# Side-chain replacements in a minibinder against YrrT

The starting design is a 75-residue, three-helix minibinder against YrrT, an uncharacterized methyltransferase from Halobacillus halophilus.

Starting binder: MTEEEKEELRKLFEKLKKPVQKLKEITEKDGEIDIAEIEKLQKQKTEALAEIEKFVKEYNADPAFVLYLHMKLYD

Target: MGVEFVDLFNQWASSYDDTVSGNDPEYKEVFEGYEDMLELLAGLSISPVMEFGVGTANLTRKMIGQNKVVIGIEPSSEMRRIANLKCPEAAIYDGDFLNYPQLITPIQSIVSSFAFHHLTTSEKIEAIQKFDDKLESKGKVIFIDTLFKDEAHKQALIKNAEKSGHLNLAQDLQEEYYGYLDELKEMFSNQGFEVSFKQINNYAWLIQAKKGE

Computed backbone of the complex, before any changes:
Amino acid sequence: MGVEFVDLFNQWASSYDDTVSGNDPEYKEVFEGYEDMLELLAGLSISPVMEFGVGTANLTRKMIGQNKVVIGIEPSSEMRRIANLKCPEAAIYDGDFLNYPQLITPIQSIVSSFAFHHLTTSEKIEAIQKFDDKLESKGKVIFIDTLFKDEAHKQALIKNAEKSGHLNLAQDLQEEYYGYLDELKEMFSNQGFEVSFKQINNYAWLIQAKKGE
Amino acid sequence: MTEEEKEELRKLFEKLKKPVQKLKEITEKDGEIDIAEIEKLQKQKTEALAEIEKFVKEYNADPAFVLYLHMKLYD
Repeated sequence: MGVEFVDLFNQWASSYDDTVSGNDPEYKEVFEGYEDMLELLAGLSISPVMEFGVGTANLTRKMIGQNKVVIGIEPSSEMRRIANLKCPEAAIYDGDFLNYPQLITPIQSIVSSFAFHHLTTSEKIEAIQKFDDKLESKGKVIFIDTLFKDEAHKQALIKNAEKSGHLNLAQDLQEEYYGYLDELKEMFSNQGFEVSFKQINNYAWLIQAKKGE
Repeated sequence: MTEEEKEELRKLFEKLKKPVQKLKEITEKDGEIDIAEIEKLQKQKTEALAEIEKFVKEYNADPAFVLYLHMKLYD
């Protein structure tokens, strides 16, 4: 009885965690330093935290282990199920960046990893407006995601992926809605945030946006 | 593990089960997010997990039995 559940859970959890830990050779460079990224995000977060894209709760666990109150938003019912098993302390709602239940009180920070690039430009703008509405004065948005410095940087990453035979990565870089630094700076600044960027690896950037008040 | 030890561990997991089920109920309902209620439930779950961990370490509890009880939280 219990052995069957252990094997099933470990098999599924191991497959997902292997992908994000860099065991997939195609995406290894994207996730280079993944554990350090999670530690950085968790350390910068300020309780109470809203997390978008909980996944299997890798970041969620770290924040709760630091005694932070975390409200997670995750659209995948299968991911929510696994996250609840891994992190029974988590409060995980169905939803996404644009659609989640109203908060009774404001939060101090919003965090996400490798999820914001799924939003179109107009959806990113809408999401940022909602972040402003939900954050306390001087509240923060803290993301790690793939960004392009400029068009030359984007084309260089695509060519490198193609040259390496990483065709799914090359396709993702062309078809997903990855932001440019100047574009994201404008989106956040137009909503009154002060934003900064720090490159972590060839793909990933830390984005910090502080509400101006 | 003795039968007495197994029963004690079951009681500890029952303490965890109540806030787990309450939080699931809250997160599945339509309504506003109440951070104070979530904080209270998260604290209760953390405290119950700490008691379980202490028991498991002190009595060298069987890992398969612990996992079995953990998986039953979601029945």

Binder helices 1 and 2 lie over target residues Pro88 to Tyr93. The loop between them pairs its backbone with target Gln102 and Ile104, while helix 3 reaches target Leu85. All structures and binding outcomes here are computed, not measured.

## The loop and helix 2

Upon E32Y, the complex is predicted to form about as readily. This loop position keeps its contact with target Ile104 but leaves Gln102, and the aromatic ring brings no evident advantage. The starting design remains the parent sequence, the best so far, on which candidates are built.

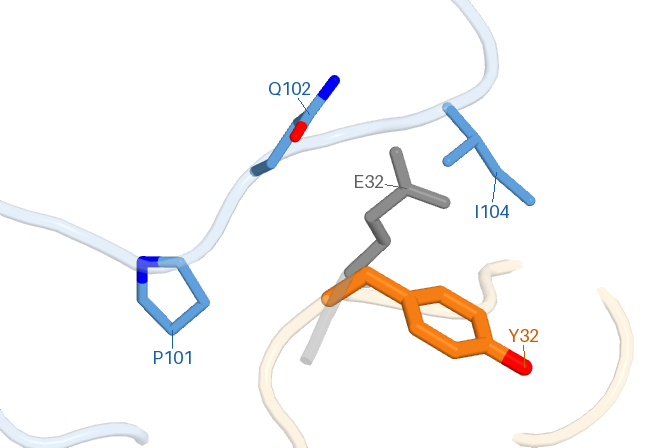
E32Y near target Pro101, Gln102 and Ile104, with the old side chain gray, the new one orange and target residues blue. Dashes in these pictures mark polar contacts in a single prediction; a bond that most other predictions lack is treated as absent in the text.

Against the target, G31N/Q42F/T46K makes for a worse predicted binder. In helix 2, Phe42 still touches target Glu89 but lacks glutamine's hydrogen bonds to the Val70 and Glu89 backbone. Binder Lys46 gains a hydrogen bond to target Asn67, and Asn31 only grazes the surface. No single replacement can be blamed.

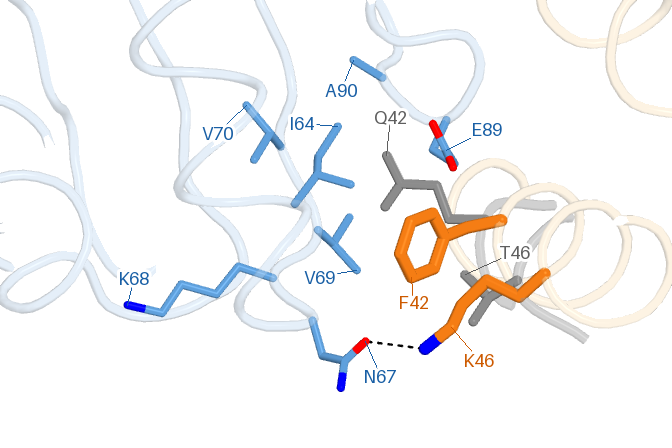
Q42F/T46K near target Asn67, Val70 and Glu89.

Here D30E/K57E is examined, and modelled binding is essentially unaffected. Neither the loop nor the helix 2 position touches the target steadily before or after, which probably explains the tolerance. The parent sequence stands.

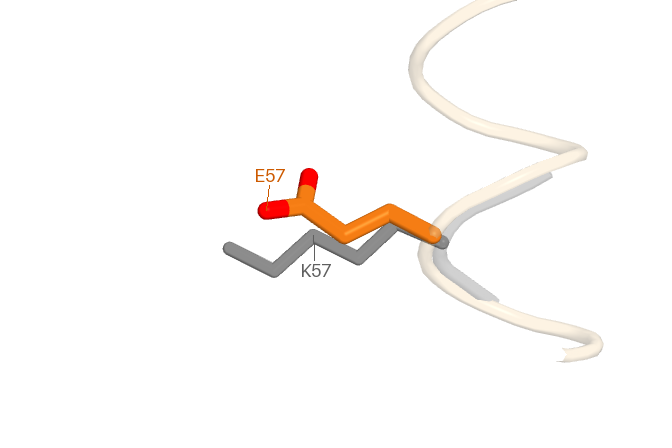
K57E, with the old binder overlaid on the new pose and no target residue close enough to draw.

With V20M/E39W installed, the binder is predicted to be probably inferior. Met20 in helix 1 rests on target Pro88, and Trp39 in helix 2 extends a contact with target Val69 to Asn67 and Lys68. Binder Ile35 shifts off target Ile71, so the bulk may merely rearrange the packing.

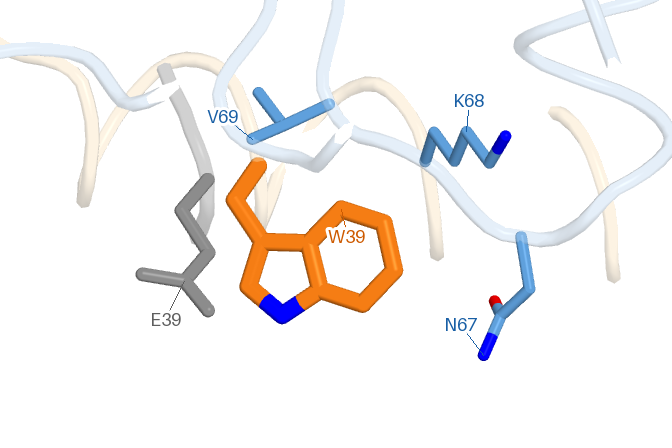
E39W beside target Asn67, Lys68 and Val69.

When I38W/K45V is introduced, the predicted complex is far weaker and has no reliable geometry. In the parent sequence, Ile38 sits on target Ala91 and Tyr93, and Lys45 hydrogen-bonds to the backbone of target Pro88. Tryptophan may overfill the first site, and a valine side chain cannot supply that bond.

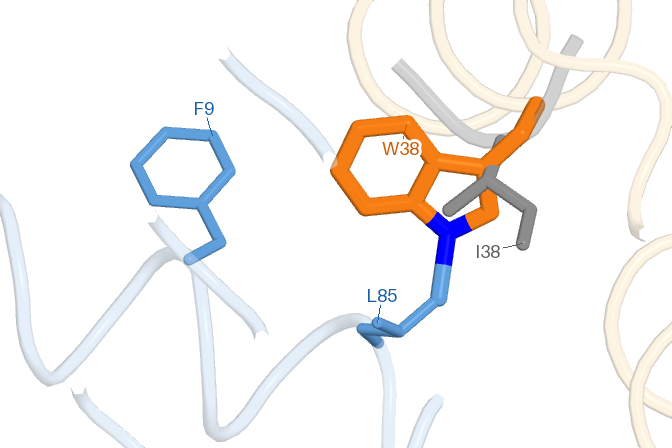
I38W with target Phe9 and Leu85, the old binder overlaid on the new pose.

Upon I33W/T46H, the complex is expected to form far less readily, and the binder cannot be placed with confidence. Binder Thr46 only brushes target Glu89, whereas Ile33 nestles among target Ile71, Tyr93, Pro101 and Leu103. Crowding of this hydrophobic pocket is a plausible cause, although histidine may contribute.

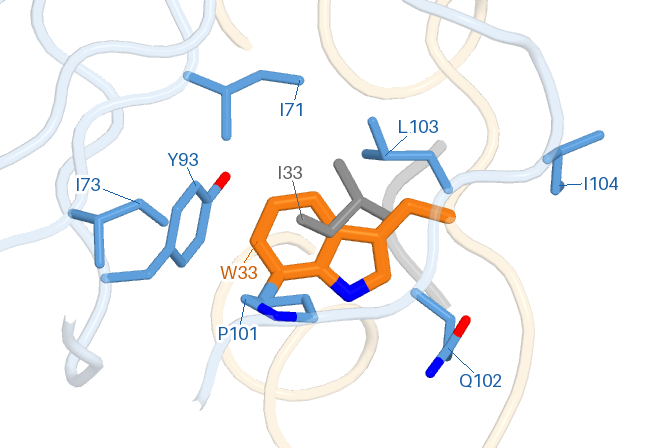
I33W with target Ile71, Tyr93, Pro101 and Leu103.

## Helix 1 and the surface around target Tyr93

Against the target, L23Q/E32Y/M71L makes for a far better predicted binder and becomes the parent sequence. Gln23 in helix 1 keeps leucine's contact with target Ala91, and its backbone gains a hydrogen bond to target Tyr93. Binder Tyr32 and Leu71 retain their predecessors' partners, while Gln42 and Lys45 gain bonds to the target backbone. Because E32Y alone is neutral, the gain probably involves the other replacements or the combination.

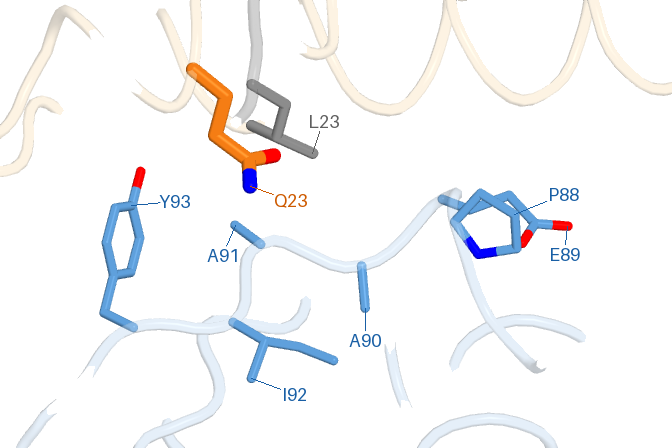
L23Q beside target Ala91, Ile92 and Tyr93.

Here Q23L/L67I is examined, and predicted binding is greatly diminished. Binder Ile67 in helix 3 newly reaches target Trp12, but Leu23 lacks the backbone bond to target Tyr93, and binder Gln42 loses its bond to target Lys68. This suggests that replacing Leu23 matters, though the reversal is not isolated.

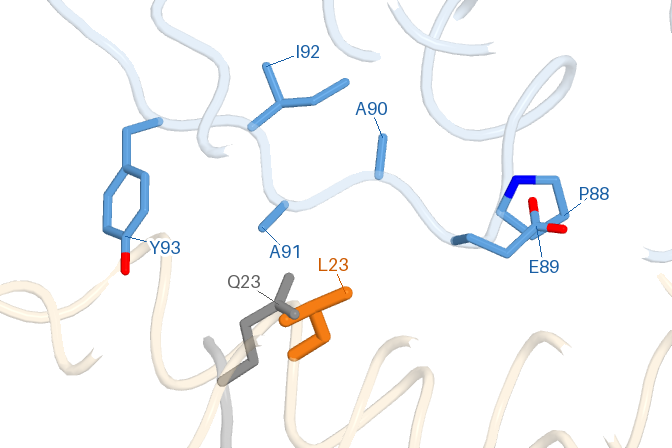
Q23L beside target Ala91, Ile92 and Tyr93.

With D34W/I38V/Q42M installed, the binder is expected to prove inferior. Trp34 touches target Ile104 as aspartate does, while the shorter Val38 no longer reaches target Tyr93. Met42 trades hydrogen bonds to the target's Lys68 and Val70 backbone for broader packing. Either loss could be responsible.

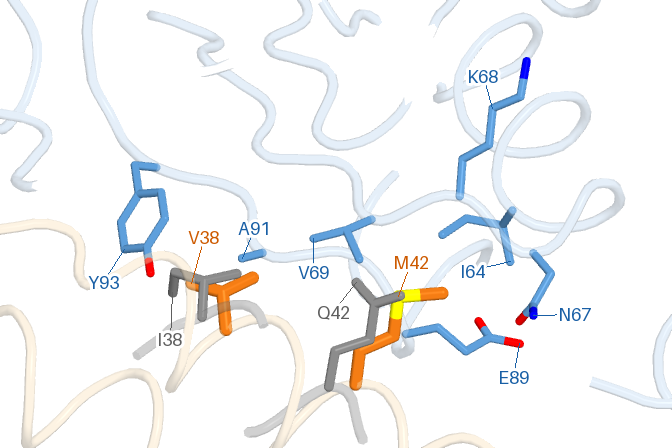
I38V/Q42M near target Lys68, Val69, Ala91 and Tyr93.

When I33V/K45F/H70Y is introduced, the modelled complex is weaker. Val33 stays in the pocket but loses its backbone pairing with target Ile104, and Phe45 forfeits lysine's bonds to the backbone of target Pro88, Glu89 and Ala90. Firmer packing by Tyr70 on target Phe5, Phe9 and Pro88 apparently does not compensate.

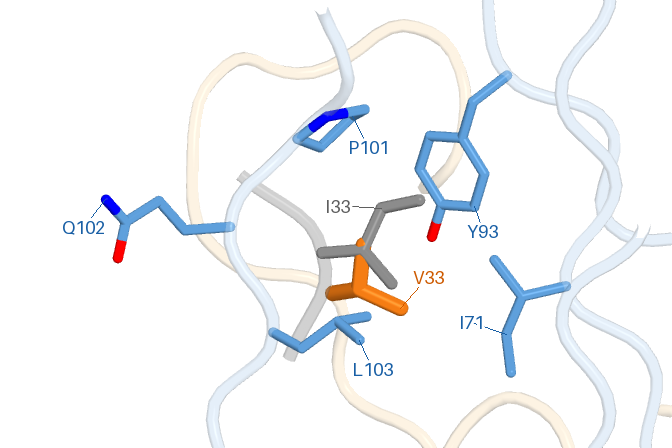
I33V among target Ile71, Tyr93, Pro101 and Leu103.

## The loop and the flanking helices

Upon G31I/D34M, the complex is predicted to form far less readily, with no dependable pose. In the parent sequence, Gly31 skims target Gln102 and Asp34 touches target Ile104. Glycine eases turns and aspartate often caps a helix, so these replacements may distort the loop.

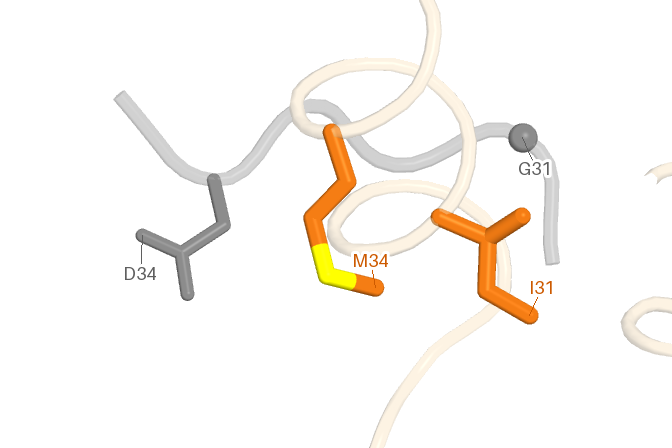
G31I/D34M, with the old binder overlaid on the new pose and no target residue close enough to draw.

Against the target, Q23V/L71K makes for a roughly unchanged predicted binder and is not retained. Val23 preserves the contact with target Ala91 and the backbone bond to Tyr93, suggesting that glutamine's amide is dispensable. Binder position 71 moves from target Leu85 to hydrogen-bond with Tyr16.

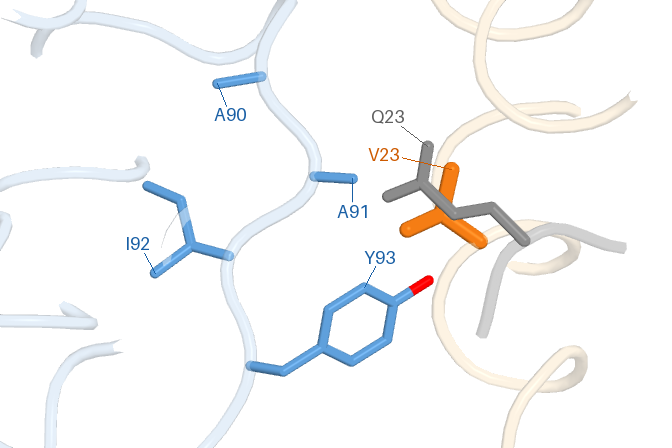
Q23V beside target Ala91 and Tyr93.

Here L71W/Y74H is examined, and computed binding is about the same. Trp71 exchanges target Leu85 for Phe5, while His74 touches target Asn84 without tyrosine's hydrogen bond. This end of the binder appears permissive, and the parent sequence stands.

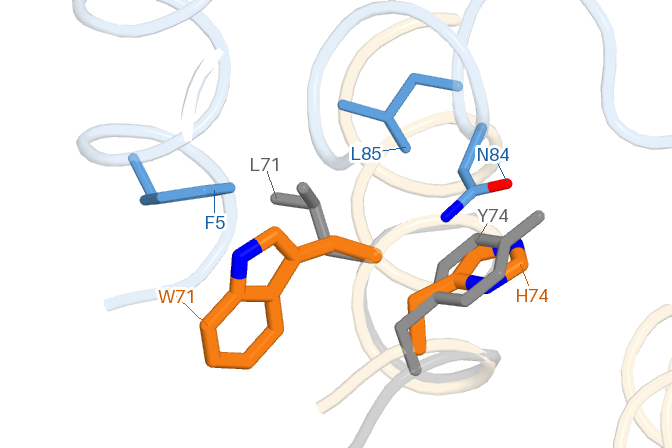
L71W/Y74H with target Phe5, Asn84 and Leu85, the old binder overlaid on the new pose.

## Helix 2 over target Asn67 and Glu89

With L49K installed, the binder is predicted to be superior, and the replacement is carried forward. Leucine lies against target Pro88 and Glu89, whereas lysine forms a salt bridge with Glu89. As the only replacement, it earns the credit, most likely by answering the carboxylate with a positive charge.

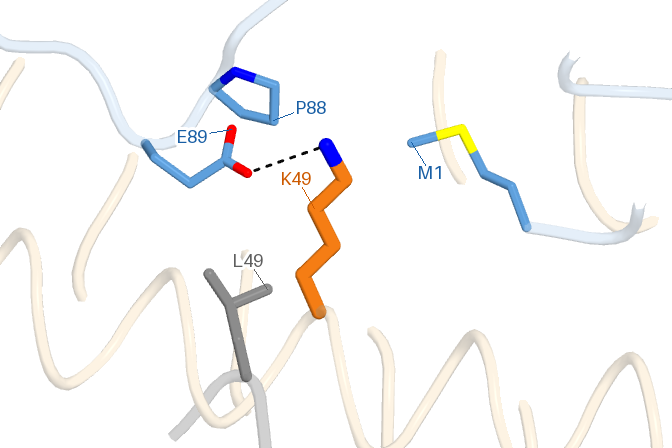
L49K near target Met1, Pro88 and Glu89.

When T46R/E53M/L67M is introduced, the modelled complex is far weaker. Arg46 hydrogen-bonds to target Ile64 and Asn67, Met53 gains target Phe5 and Val6, and Met67 shifts from target Phe5 to Phe9 and Trp12. However, binder Ile35 leaves target Leu103, and binder Ile38 leaves target Ile71 and Tyr93. The new contacts may draw helix 2 off its hydrophobic seat.

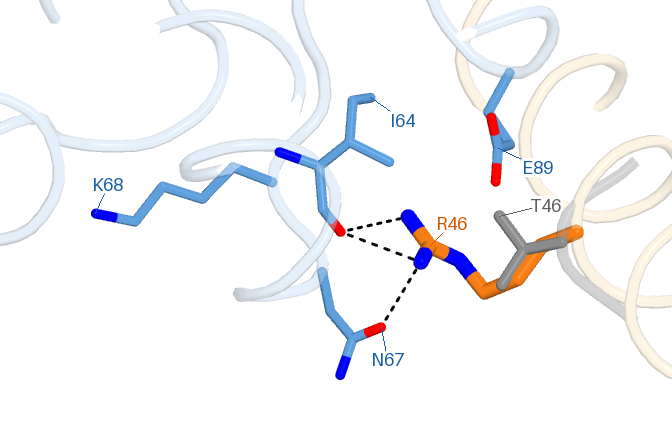
T46R near target Ile64, Asn67, Lys68 and Glu89.

Upon G31N/Q42F, the complex is predicted to form more readily, and both replacements are kept. Asn31 pairs its backbone with target Gln102, which glycine only skims. Phe42 gives up glutamine's hydrogen bonds to spread across target Asn67, Lys68, Val69 and Glu89. The same pair fares worse in the earlier candidate containing T46K, which casts suspicion on Lys46, although the parent sequence also differs.

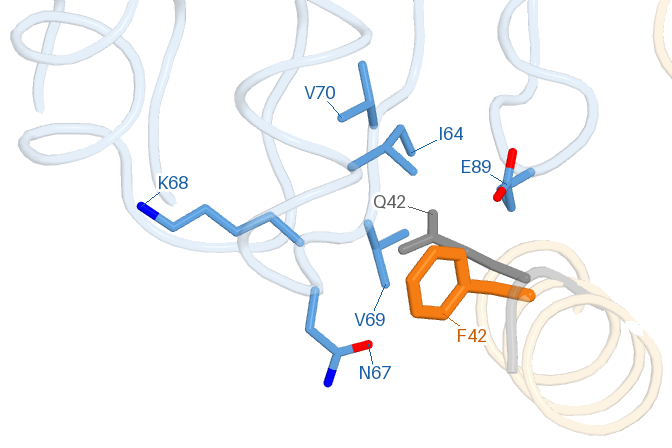
Q42F against target Asn67, Lys68, Val69 and Glu89.

## The whole interface

The best design carries L23Q/G31N/E32Y/Q42F/L49K/M71L. It is predicted to bind far better than the starting design, with a confidently modelled interface.

Final binder: MTEEEKEELRKLFEKLKKPVQKQKEITEKDNYIDIAEIEKLFKQKTEAKAEIEKFVKEYNADPAFVLYLHLKLYD

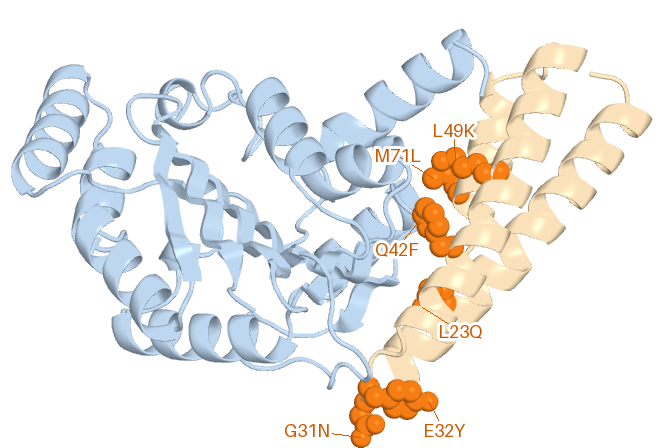
The final complex, with the target pale blue, the binder pale orange and side chains that differ from the start as orange spheres.

The predictions favor isoleucine at binder positions 33 and 38, on the hydrophobic surface around target Ile71 and Tyr93, with the loop backbone paired to target Gln102 and Ile104. They favor lysine at 45 for bonds to the target backbone and at 49 for the charge of target Glu89. Binder Asn31 and Phe42 are favored together, adding backbone pairing and aromatic packing. Position 23 appears to prefer glutamine or valine to leucine, although its bond to target Tyr93 is absent from the final model and may not be the reason. Positions 30, 32, 57, 71 and 74 tolerate the replacements tried.

The changes to avoid are inferred from combined replacements: resizing either isoleucine, making position 45 hydrophobic, enlarging Thr46, or placing hydrophobic residues at both 31 and 34. Added peripheral contacts bring no predicted benefit in candidates that give up central packing.